# Reading an antibody interface with a Fibrobacter killer suppression protein

The starting design is an antibody Fv that sits across two neighbouring surfaces of its target, the proteic killer suppression protein from Fibrobacter. Its heavy chain lies mainly against strands, and its light chain against helices.

Target sequence: MHILFEDKKLKKCATDKTYALKTLGQRRAQRYVDRLAQISDAANFESLRGLPGHYHDLVGNRAGQWACDLDQPYRLIFKSTNEGPIAQIVWANERIAKMLEIVDYHG

Starting design: VH: EVQLVQSGAEVKKPGSSVKVSCKASGYTSSKSFISWVRQAPGQGLEWMGEILAIFGETYYAQKFQGRVTITADESTSTAYMELSSLRSEDTAVYYCARDRSSVGYIEYWGQGTLVTVSS VL: NFMLTQPHSVSESPGKTVTISCTRSSGSFLRGSAQWYQQRPGSAPTTVIYRGSNRASGVPDRFSGSIDSSSNSASLTISGLKTEDEADYYCQSKDFFPIQWVFGGGTKLTVL

In silico complex, binder last:
């Protein structure tokens, strides 16, 4: 899949090693790049469910978004570029991933 | 079927710039990425950068950062690569390459554009 | 940052099988599958294999790709060699520190 970034900071963390290490720390920066590599190599969103990293679509206020694990307790949040109704999205047809944010998840 | 047609060969002086165009004929997805790859005489392939045209998202090889600009015009199905501060080692055939429909791999290659940099 | 190493040349007879290797110097091919391109003399490259083992549209099933994680290498295998397969073959993979494509040096296949 092709990767986009909602946030310039997330893009810079993917393109500048020194910045990524300063911003995320060594463990989180490495895991972030590992996740970007997995997403880039995947054929579509549906194929992510079979990968290590606990890839899944979200519910509630984040319905239509996806998450995967970074270093605990952090998660990477991303979405497809399909702006249509969430119920009509076929994840096997979604092939562009937009990185949204890294969140500190306590749950 | 998609064909990628590039602009004609160019002869340039050191220190100048070149802008190569790549026009798609036939159906293309607005979600396609366009990549630029060059090949010096008798050498291998070298990636320069790419653009996801609909979003304007660009990535450049570190070697060309600051000298290369990749743009796209969706209304004409044309991508552009501009390389500035030309040197003799920039003499190469420049290829554009494109996927058909966001399938995540390059399916189409342009015919190549020879750029010769000489005094 | 990594390099992809290919043999400079390989040769084999028509009807036989050849395998072209591509070894990644650092980082795993599991983080970026290999692509393979064919380039005949005087022509633009064409895509043969993408994401390690998938054939591009119109590529004969005698072309196959694989990844061996233990040797950190990708392979292009061409069975039932034909004289039309004589070309240069390039492997390519992606990197994410920084985001870039890396090409192997290319392998000249001669069909004798």
């Amino acid at each position: 899949m092709h990767i986009l970034f909602e946030d310039k900071k997330l893009k810079k963390c993917a393109t500048d090693k020194t910045y990524a290490l300063k911003t995320l720390g060594q463990r989180r920066a490495q895991r972030y790049v590992d996740r970007l590599a997995q997403i880039s190599d995947a054929a579509n969103f549906e194929s992510l469910r079979g990968l290590p990293g606990h890839y899944h679509d979200l519910v509630g206020n984040r319905a239509g978004q996806w998450a995967c694990d970074l270093d605990q307790p952090y998660r990477l949040i991303f979405k497809s570029t399909n702006e249509g109704p969430i119920a009509q999205i076929v994840w096997a047809n979604e092939r562009i991933a937009k990185m949204l944010e890294i969140v500190d998840y306590h749950g | 079927e998609v064909q990628l047609v590039q602009s004609g060969a160019e002869v340039k002086k050191p220190g100048s710039s070149v802008k190569v165009s790549c026009k798609a004929s036939g159906y293309t997805s607005s979600k396609s990425f366009i990549s630029w790859v060059r090949q010096a005489p008798g050498q291998g392939l070298e990636w320069m950068g790419e653009i996801l045209a609909i979003f304007g998202e660009t990535y450049y090889a570190q070697k060309f950062q600051g000298r290369v600009t990749i743009t796209a015009d969706e209304s004409t199905s044309t991508a552009y690569m501009e390389l500035s501060s030309l040197r003799s080692e920039d003499t190469a055939v420049y290829y554009c390459a494109r996927d058909r429909s966001s399938v995540g791999y390059i399916e189409y290659w342009g015919q190549g554009t020879l750029v010769t940099v000489s005094s | 940052n990594f390099m992809l190493t290919q043999p400079h040349s390989v040769s084999e007879s028509p009807g036989k099988t050849v395998t072209i290797s591509c070894t990644r110097s650092s980082g795993s091919f599991l983080r970026g599958s290999a692509q393979w391109y064919q380039q005949r003399p005087g022509s633009a490259p064409t895509t043969v294999i993408y994401r390690g083992s998938n054939r591009a549209s119109g590529v004969p099933d005698r072309f196959s790709g694989s990844i061996d994680s233990s040797s950190n290498s990708a392979s292009l295998t061409i069975s039932g060699l034909k004289t039309e397969d004589e070309a240069d073959y390039y492997c390519q993979s992606k990197d994410f520190f920084p985001i870039q494509w890396v090409f192997g040096g290319g392998t000249k296949l001669t069909v004798l």

The prefixes H: and L: mark the binder's heavy and light chains, each numbered sequentially; target residues have no prefix. All structures and binding outcomes here come from computation rather than experiment.

In CDR-H2, H:Leu52 and H:Phe55 cover Leu4 and Ile96, while H:Glu57 forms a salt bridge with Lys11. In CDR-L3, L:Phe96 and L:Phe97 rest on the helical surface around Val33. CDR-L1 meets the acidic Asp34 and Asp41. Each mutant is compared with its parent, the best design so far.

## L:Gly32 to Asn, L:Arg51 to Val and L:Phe97 to Glu

L:Gly32 and L:Arg51 graze Asp41, while L:Phe97 rests against Lys17, Ala20 and Val33. What verdict would you give these changes?

Unfavourable; predicted binding drops sharply, and the mutant cannot be placed reliably. A carboxylate may suit the ring's largely nonpolar site poorly, though any of the changes could contribute.

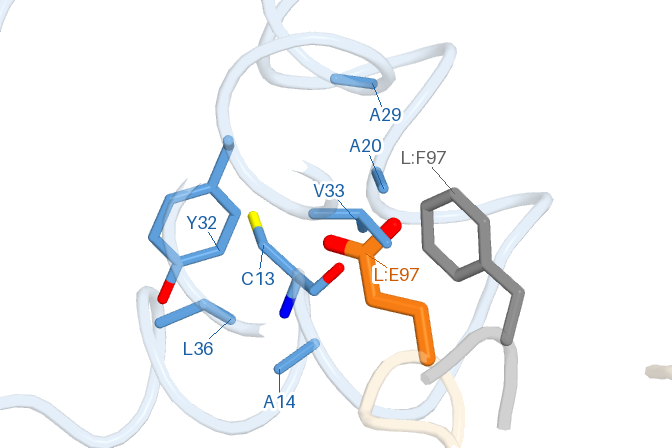
L:Phe97 to Glu is laid onto the parent's pose near Ala20 and Val33, with the old side chain gray, the new one orange and target residues blue. Dashes in these pictures mark polar contacts in a single prediction; some don't hold up in repeat predictions, and the text doesn't count them.

## L:Ile99 to Phe

L:Ile99, in CDR-L3, touches Phe5, Ala14 and Thr15. Is this mutant predicted to strengthen or weaken binding?

It is predicted to strengthen it, and becomes the parent. The new ring only brushes Thr15, but L:Phe96 now reaches Ile3, so the benefit may come indirectly from how the loop settles.

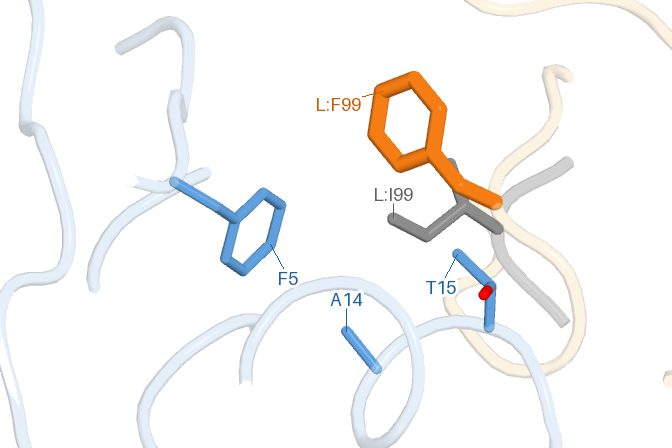
L:Ile99 to Phe is shown beside Phe5, Ala14 and Thr15.

## H:Lys31 to Met and L:Phe96 to Ile

H:Lys31, in CDR-H1, leans on Ile96, and L:Phe96 covers Ile3, Val33, Leu36, Ala37 and Ser40. Compared with the parent, does this mutant have improved binding?

No, predicted binding declines, and no dependable pose emerges. The smaller, branched isoleucine may cover the helix less well than a ring, but its effect is not isolated.

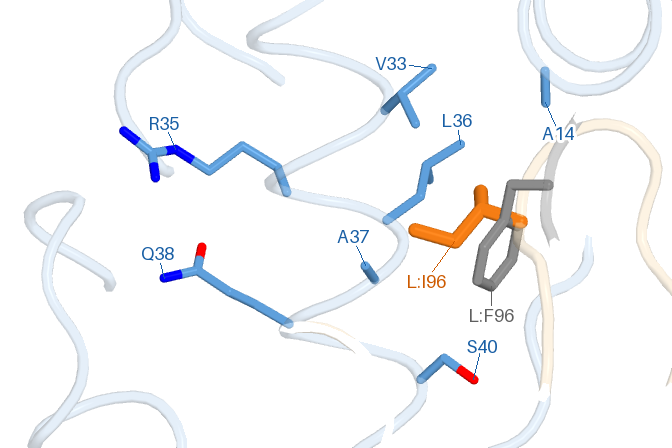
L:Phe96 to Ile is laid onto the parent's pose near Val33, Leu36, Ala37 and Ser40.

## L:Ser33 to Arg and L:Phe97 to Trp

In the parent, L:Ser33 of CDR-L1 just reaches Asp41, and L:Phe97 contacts Lys17, Ala20 and Val33. Is complex formation favoured or disfavoured by this pair?

Strongly favoured in the prediction, and both changes carry forward. The arginine forms a salt bridge and hydrogen bonds with Asp41. The tryptophan extends the packing to Ala29 and Gln30 and hydrogen-bonds to the Cys13 backbone. Nearby, L:Lys94 gains a hydrogen bond to Ser40. Charge pairing and a broader ring plausibly both help.

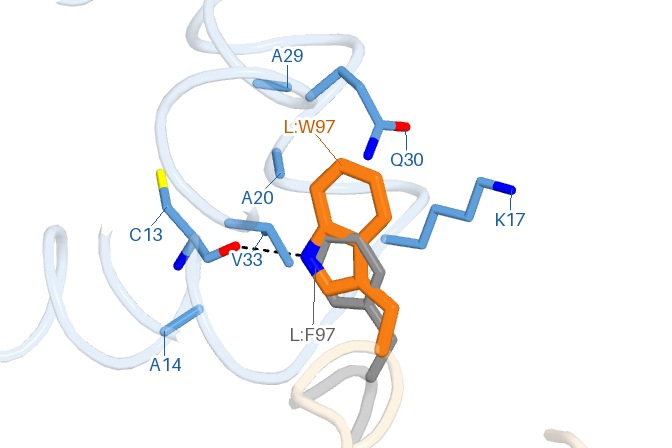
L:Phe97 to Trp is shown among Cys13, Lys17, Ala29, Gln30 and Val33.

## H:Val103 to Arg and L:Lys94 to Leu

H:Val103, in CDR-H3, skims Arg95, while L:Lys94, in CDR-L3, hydrogen-bonds to the side chain and backbone of Ser40. Do these changes weaken binding?

Yes, predicted binding is far weaker. Leucine cannot keep the Ser40 bonds, and L:Arg33 and L:Arg51 lose hydrogen bonds to Asp41. The new arginine finds no lasting partner. Disruption of this polar network is a likely cause, perhaps with repulsion from Arg95.

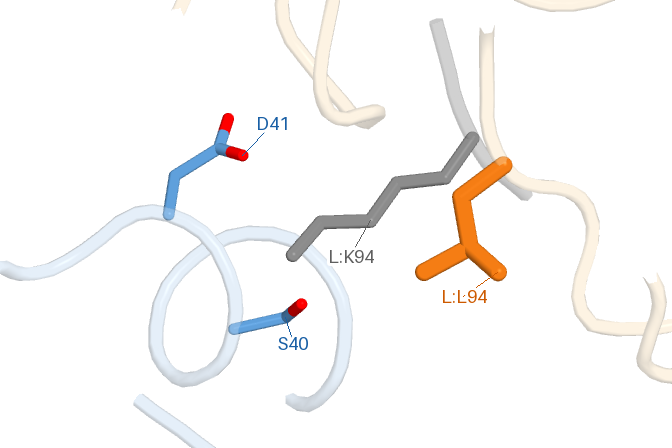
L:Lys94 to Leu is shown beside Ser40 and Asp41.

## H:Tyr59 to Gly, L:Arg33 to Val and L:Phe99 to Tyr

H:Tyr59, in CDR-H2, hydrogen-bonds to the Ile3 backbone and lies against Phe5, Lys11 and Thr15. L:Arg33 pairs with Asp41, and L:Phe99 brushes Thr15. Does this mutant bind the target better?

No, it is predicted to bind far worse. Glycine gives up the tyrosine's contacts, and its neighbours loosen from Lys11. Valine touches Asp41 without polar bonds, while L:Tyr99 still brushes Thr15. The glycine and valine therefore seem the likelier causes.

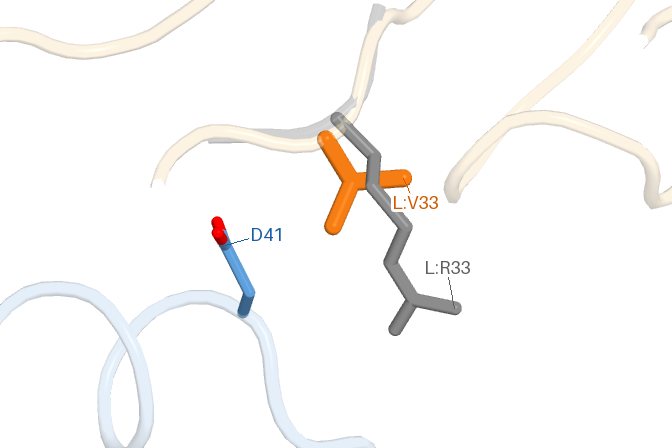
L:Arg33 to Val is shown next to Asp41.

## H:Thr28 to Ile and L:Pro98 to Leu

Neither H:Thr28 in CDR-H1 nor L:Pro98 in CDR-L3 touches the target consistently in the parent. What verdict would you give this pair?

Favourable; predicted binding goes up, and both changes are kept. H:Ile28 stays off the target, and L:Leu98 lightly meets Ala14, Thr15 and Lys17. Although some hydrogen bonds elsewhere disappear, L:Trp97 gains Leu21, and L:Phe99 gains Ile3 and Phe5. Replacing the rigid proline may let these flanking rings settle better.

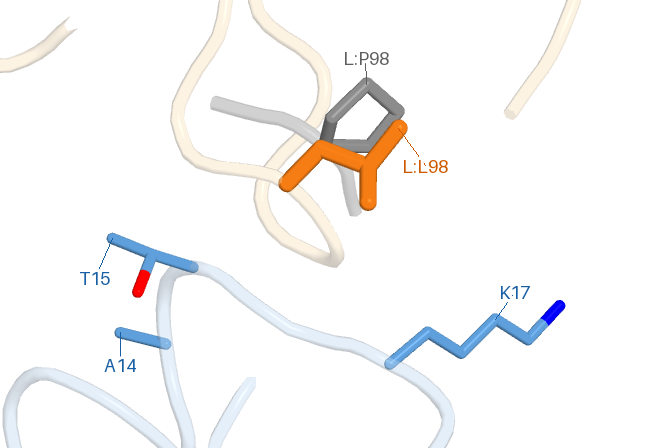
L:Pro98 to Leu is shown near Ala14, Thr15 and Lys17.

## L:Trp97 to Tyr and L:Leu98 to Thr

L:Trp97 spans Lys17, Leu21, Ala29, Gln30 and Val33, while L:Leu98 grazes Ala14, Thr15 and Lys17. Is this mutant predicted to strengthen or weaken binding?

It is predicted to weaken it. L:Tyr97 adds hydrogen bonds with Asp16, Lys17 and Gln30 but loses Leu21, and the threonine no longer reaches Lys17. Lost nonpolar bulk at either position may outweigh the new bonds.

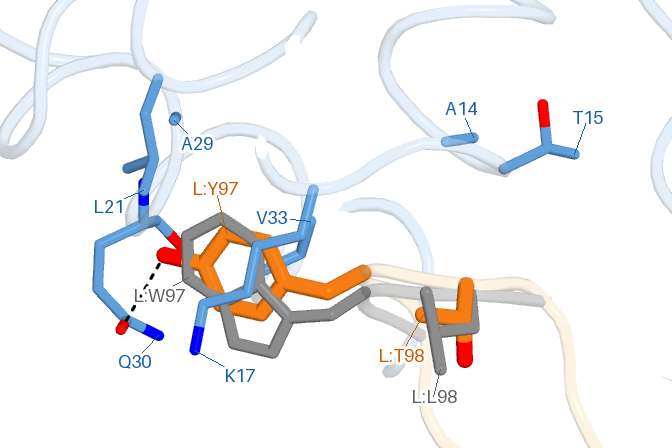
L:Trp97 to Tyr and L:Leu98 to Thr are shown with Thr15, Lys17, Leu21 and Gln30.

## H:Ser102 to Pro

H:Ser102, in CDR-H3, makes only faint contact with Arg95. Compared with the parent, does the proline version bind better?

No, predicted binding is on a par, and the parent stays. Proline rests against Arg95 and hydrogen-bonds to it through the backbone, but these contacts apparently bring little net benefit.

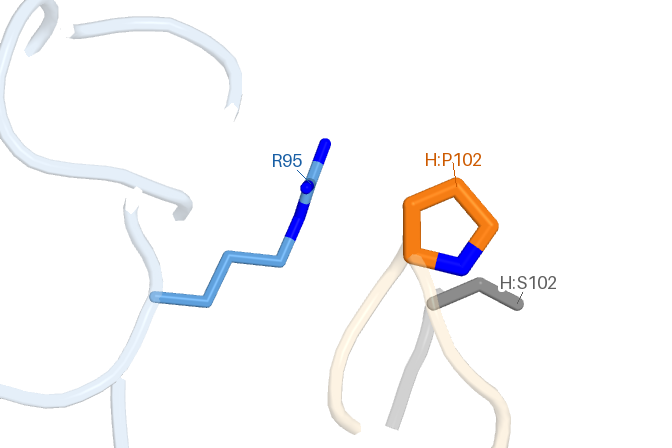
H:Ser102 to Pro is shown beside Arg95.

## H:Ser101 to Leu, L:Arg33 to Gly and L:Phe99 to Val

H:Ser101, in CDR-H3, skims Arg95, L:Arg33 pairs with Asp41, and L:Phe99 covers Ile3, Phe5, Ala14 and Thr15. Do these changes favour or disfavour complex formation?

They are predicted to disfavour it heavily, and the binding geometry becomes uncertain. Removing a salt bridge and a well-packed ring together probably costs too much.

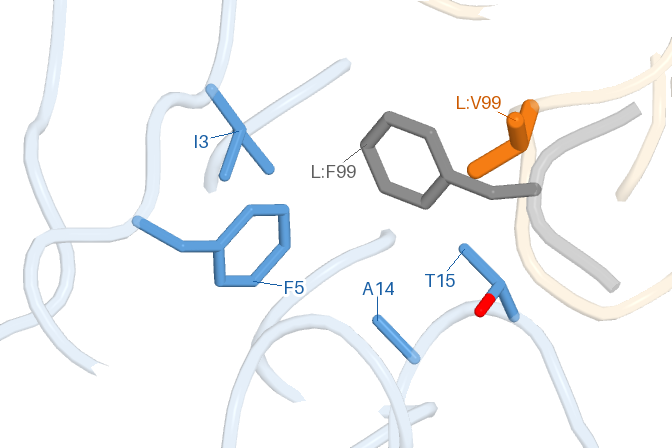
L:Phe99 to Val is shown with Ile3, Phe5, Ala14 and Thr15.

## L:Leu98 to Thr

L:Leu98 has only glancing contact with Ala14, Thr15 and Lys17. Does threonine alone weaken binding?

Yes, predicted binding falls steeply, with no reliable pose. Such light contacts do not explain the loss; a polar, beta-branched residue may alter the loop's shape. The milder decline when L:Tyr97 accompanies this change suggests that the tyrosine partly compensates.

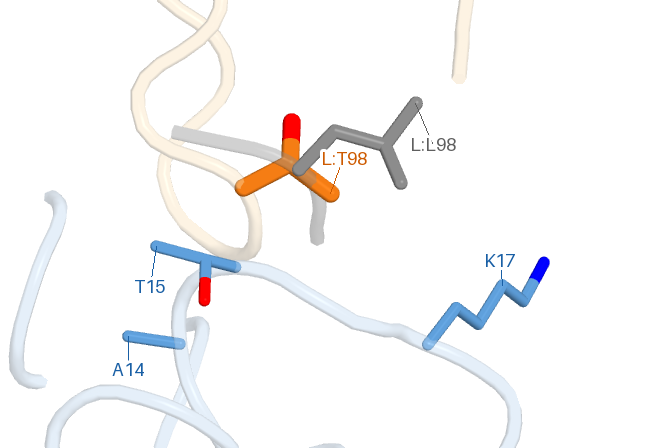
L:Leu98 to Thr is laid onto the parent's pose beside Ala14, Thr15 and Lys17.

## H:Thr58 to Ile and H:Tyr59 to His

The backbone of H:Thr58 hydrogen-bonds to Lys11, while H:Tyr59 bonds to the Ile3 backbone and lies against Phe5 and Lys11. Does this CDR-H2 pair improve binding?

No, the mutant is predicted to bind far worse. Both hydrogen bonds vanish, leaving only faint contacts at these positions. Histidine is probably too short to stand in for tyrosine, though the isoleucine may share the blame.

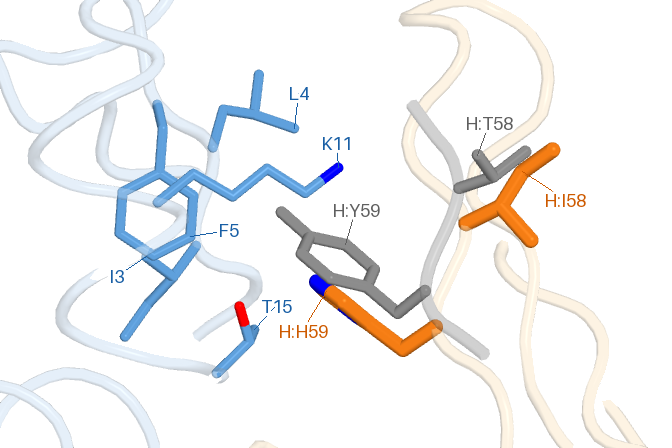
H:Tyr59 to His and H:Thr58 to Ile are shown near Ile3, Phe5 and Lys11.

## H:Phe33 to Ala, H:Ile54 to Gly and L:Gln100 to Glu

H:Phe33, in CDR-H1, rests on His2. H:Ile54 in CDR-H2 and L:Gln100 in CDR-L3 have no lasting target contact. What verdict would you give these changes?

Favourable; predicted binding rises, and all three pass into the parent. Alanine still touches His2, and the other two remain off the target. The contacts do not explain the gain.

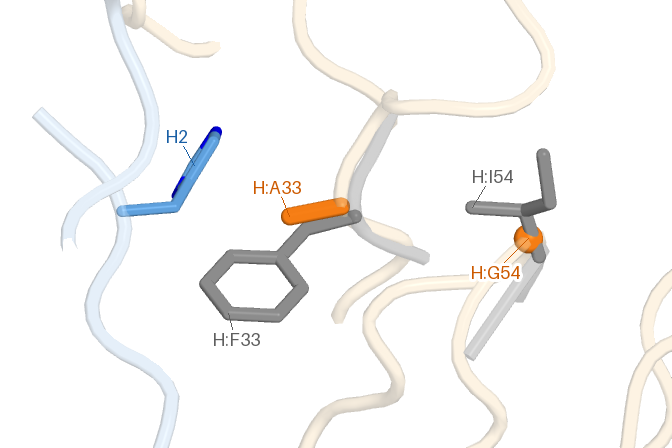
H:Phe33 to Ala and H:Ile54 to Gly are shown with His2.

## H:Lys31 to Tyr

H:Lys31 lies against Ile96. Is tyrosine here predicted to strengthen or weaken binding?

Neither; predicted binding stays about the same, and lysine is retained. Tyrosine also rests on Ile96, suggesting that a ring and lysine's hydrocarbon stem serve similarly.

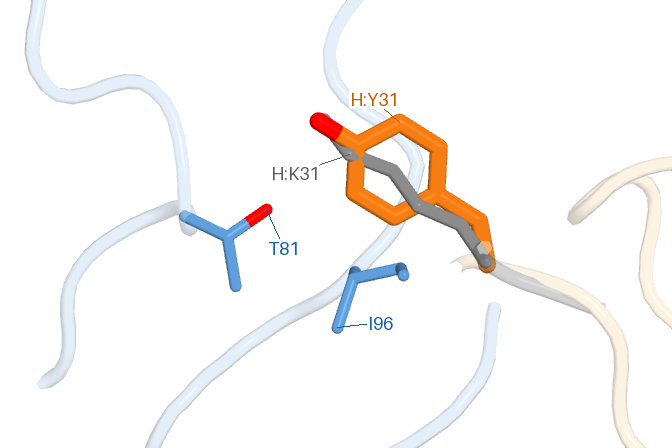
H:Lys31 to Tyr is shown near Thr81 and Ile96.

## L:Arg33 to Phe

L:Arg33 holds Asp41 through a salt bridge and hydrogen bonds. Compared with the parent, does this mutant have improved binding?

No, predicted binding is on a par, so the parent stays. The ring lies against Ser40 and Asp41, and L:Arg51 of CDR-L2 takes over the salt bridge, while L:Arg31 loses Asp34 and Ala37. These gains and losses may roughly cancel.

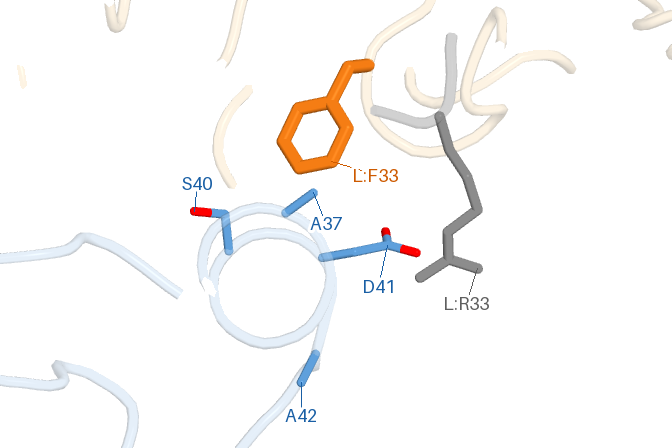
L:Arg33 to Phe is shown beside Ala37, Ser40 and Asp41.

## H:Thr58 to Asn and L:Phe96 to Val

H:Thr58 bonds to Lys11 through its backbone, and L:Phe96 covers Leu36, Ala37 and Ser40. Is complex formation favoured or disfavoured by this pair?

Strongly disfavoured in the prediction. Asparagine preserves the Lys11 bond, whereas valine touches Val33 and Ala37 but misses Leu36 and Ser40. L:Gly32 also loses its backbone bond to Asp41. The missing ring is the likelier cause, consistent with the earlier isoleucine mutant, although neither isolates it.

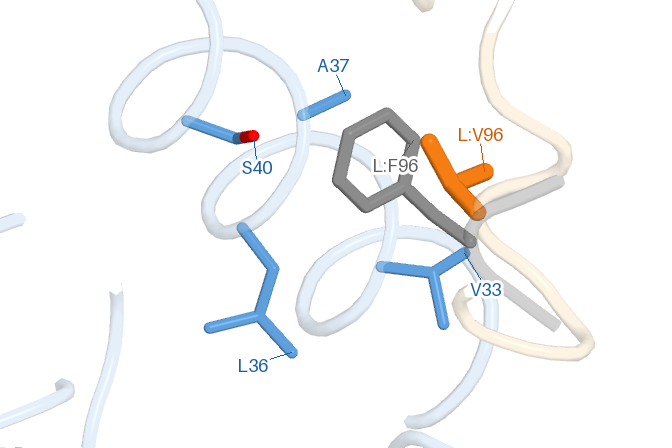
L:Phe96 to Val is shown with Val33, Leu36, Ala37 and Ser40.

## H:Phe55 to Tyr, H:Glu57 to Ser and H:Gly104 to Asn

H:Phe55 covers Leu4, Thr81 and Ile96, H:Glu57 pairs with Lys11, and H:Gly104 of CDR-H3 grazes His2. Do these changes weaken binding?

No, predicted binding looks unaffected, and the parent is retained. Serine loses the salt bridge, but tyrosine keeps the ring's packing and hydrogen-bonds to Thr81, while asparagine touches Met1 and bonds to Ser40. The additions may offset the loss.

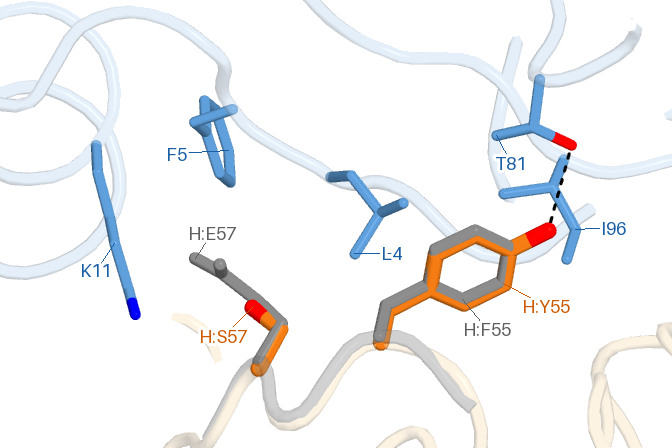
H:Phe55 to Tyr and H:Glu57 to Ser are shown near Leu4, Lys11, Thr81 and Ile96.

## The resulting design and the target's preferences

The best design is predicted to bind far better than the start. It carries H:Thr28 to Ile, H:Phe33 to Ala, H:Ile54 to Gly, L:Ser33 to Arg, L:Phe97 to Trp, L:Pro98 to Leu, L:Ile99 to Phe and L:Gln100 to Glu.

Its sequence: VH: EVQLVQSGAEVKKPGSSVKVSCKASGYISSKSAISWVRQAPGQGLEWMGEILAGFGETYYAQKFQGRVTITADESTSTAYMELSSLRSEDTAVYYCARDRSSVGYIEYWGQGTLVTVSS VL: NFMLTQPHSVSESPGKTVTISCTRSSGSFLRGRAQWYQQRPGSAPTTVIYRGSNRASGVPDRFSGSIDSSSNSASLTISGLKTEDEADYYCQSKDFWLFEWVFGGGTKLTVL

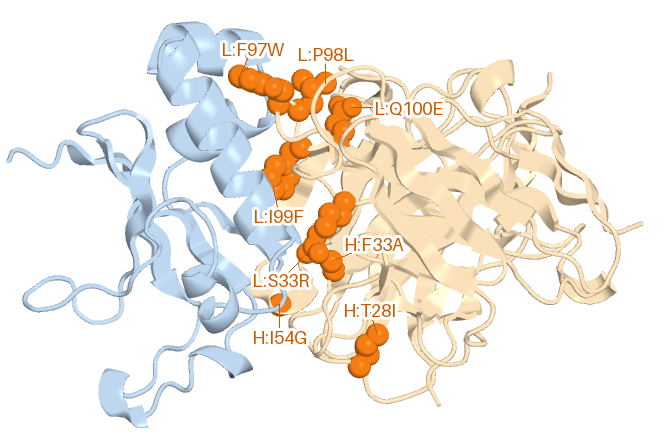
The whole complex shows the target in pale blue and the binder in pale orange, with side chains that differ from the start as orange spheres.

The predictions favour a bulky, nonpolar CDR-L3: L:Phe96 against Leu36 and Ala37, L:Trp97 between Leu21 and Val33, and L:Phe99 over Ile3 and Phe5, with L:Leu98 perhaps supporting the loop. Around Ser40 and Asp41, they favour hydrogen-bond donors and positive charge, as L:Lys94 and L:Arg33 provide. Phenylalanine can replace the latter, with L:Arg51 supplying the salt bridge.

On the strand side, they favour H:Tyr59 reaching the Ile3 backbone and a ring such as H:Phe55 over Leu4. H:Lys31 and H:Ser102 have some latitude, and a side chain as small as H:Ala33 suffices beside His2.

The clearest change to avoid is L:Leu98 to Thr. Evidence from combined changes also argues against shrinking the CDR-L3 rings or H:Tyr59, putting an acid in place of L:Trp97, swapping L:Lys94 for a nonpolar residue, or replacing L:Arg33 with a small one.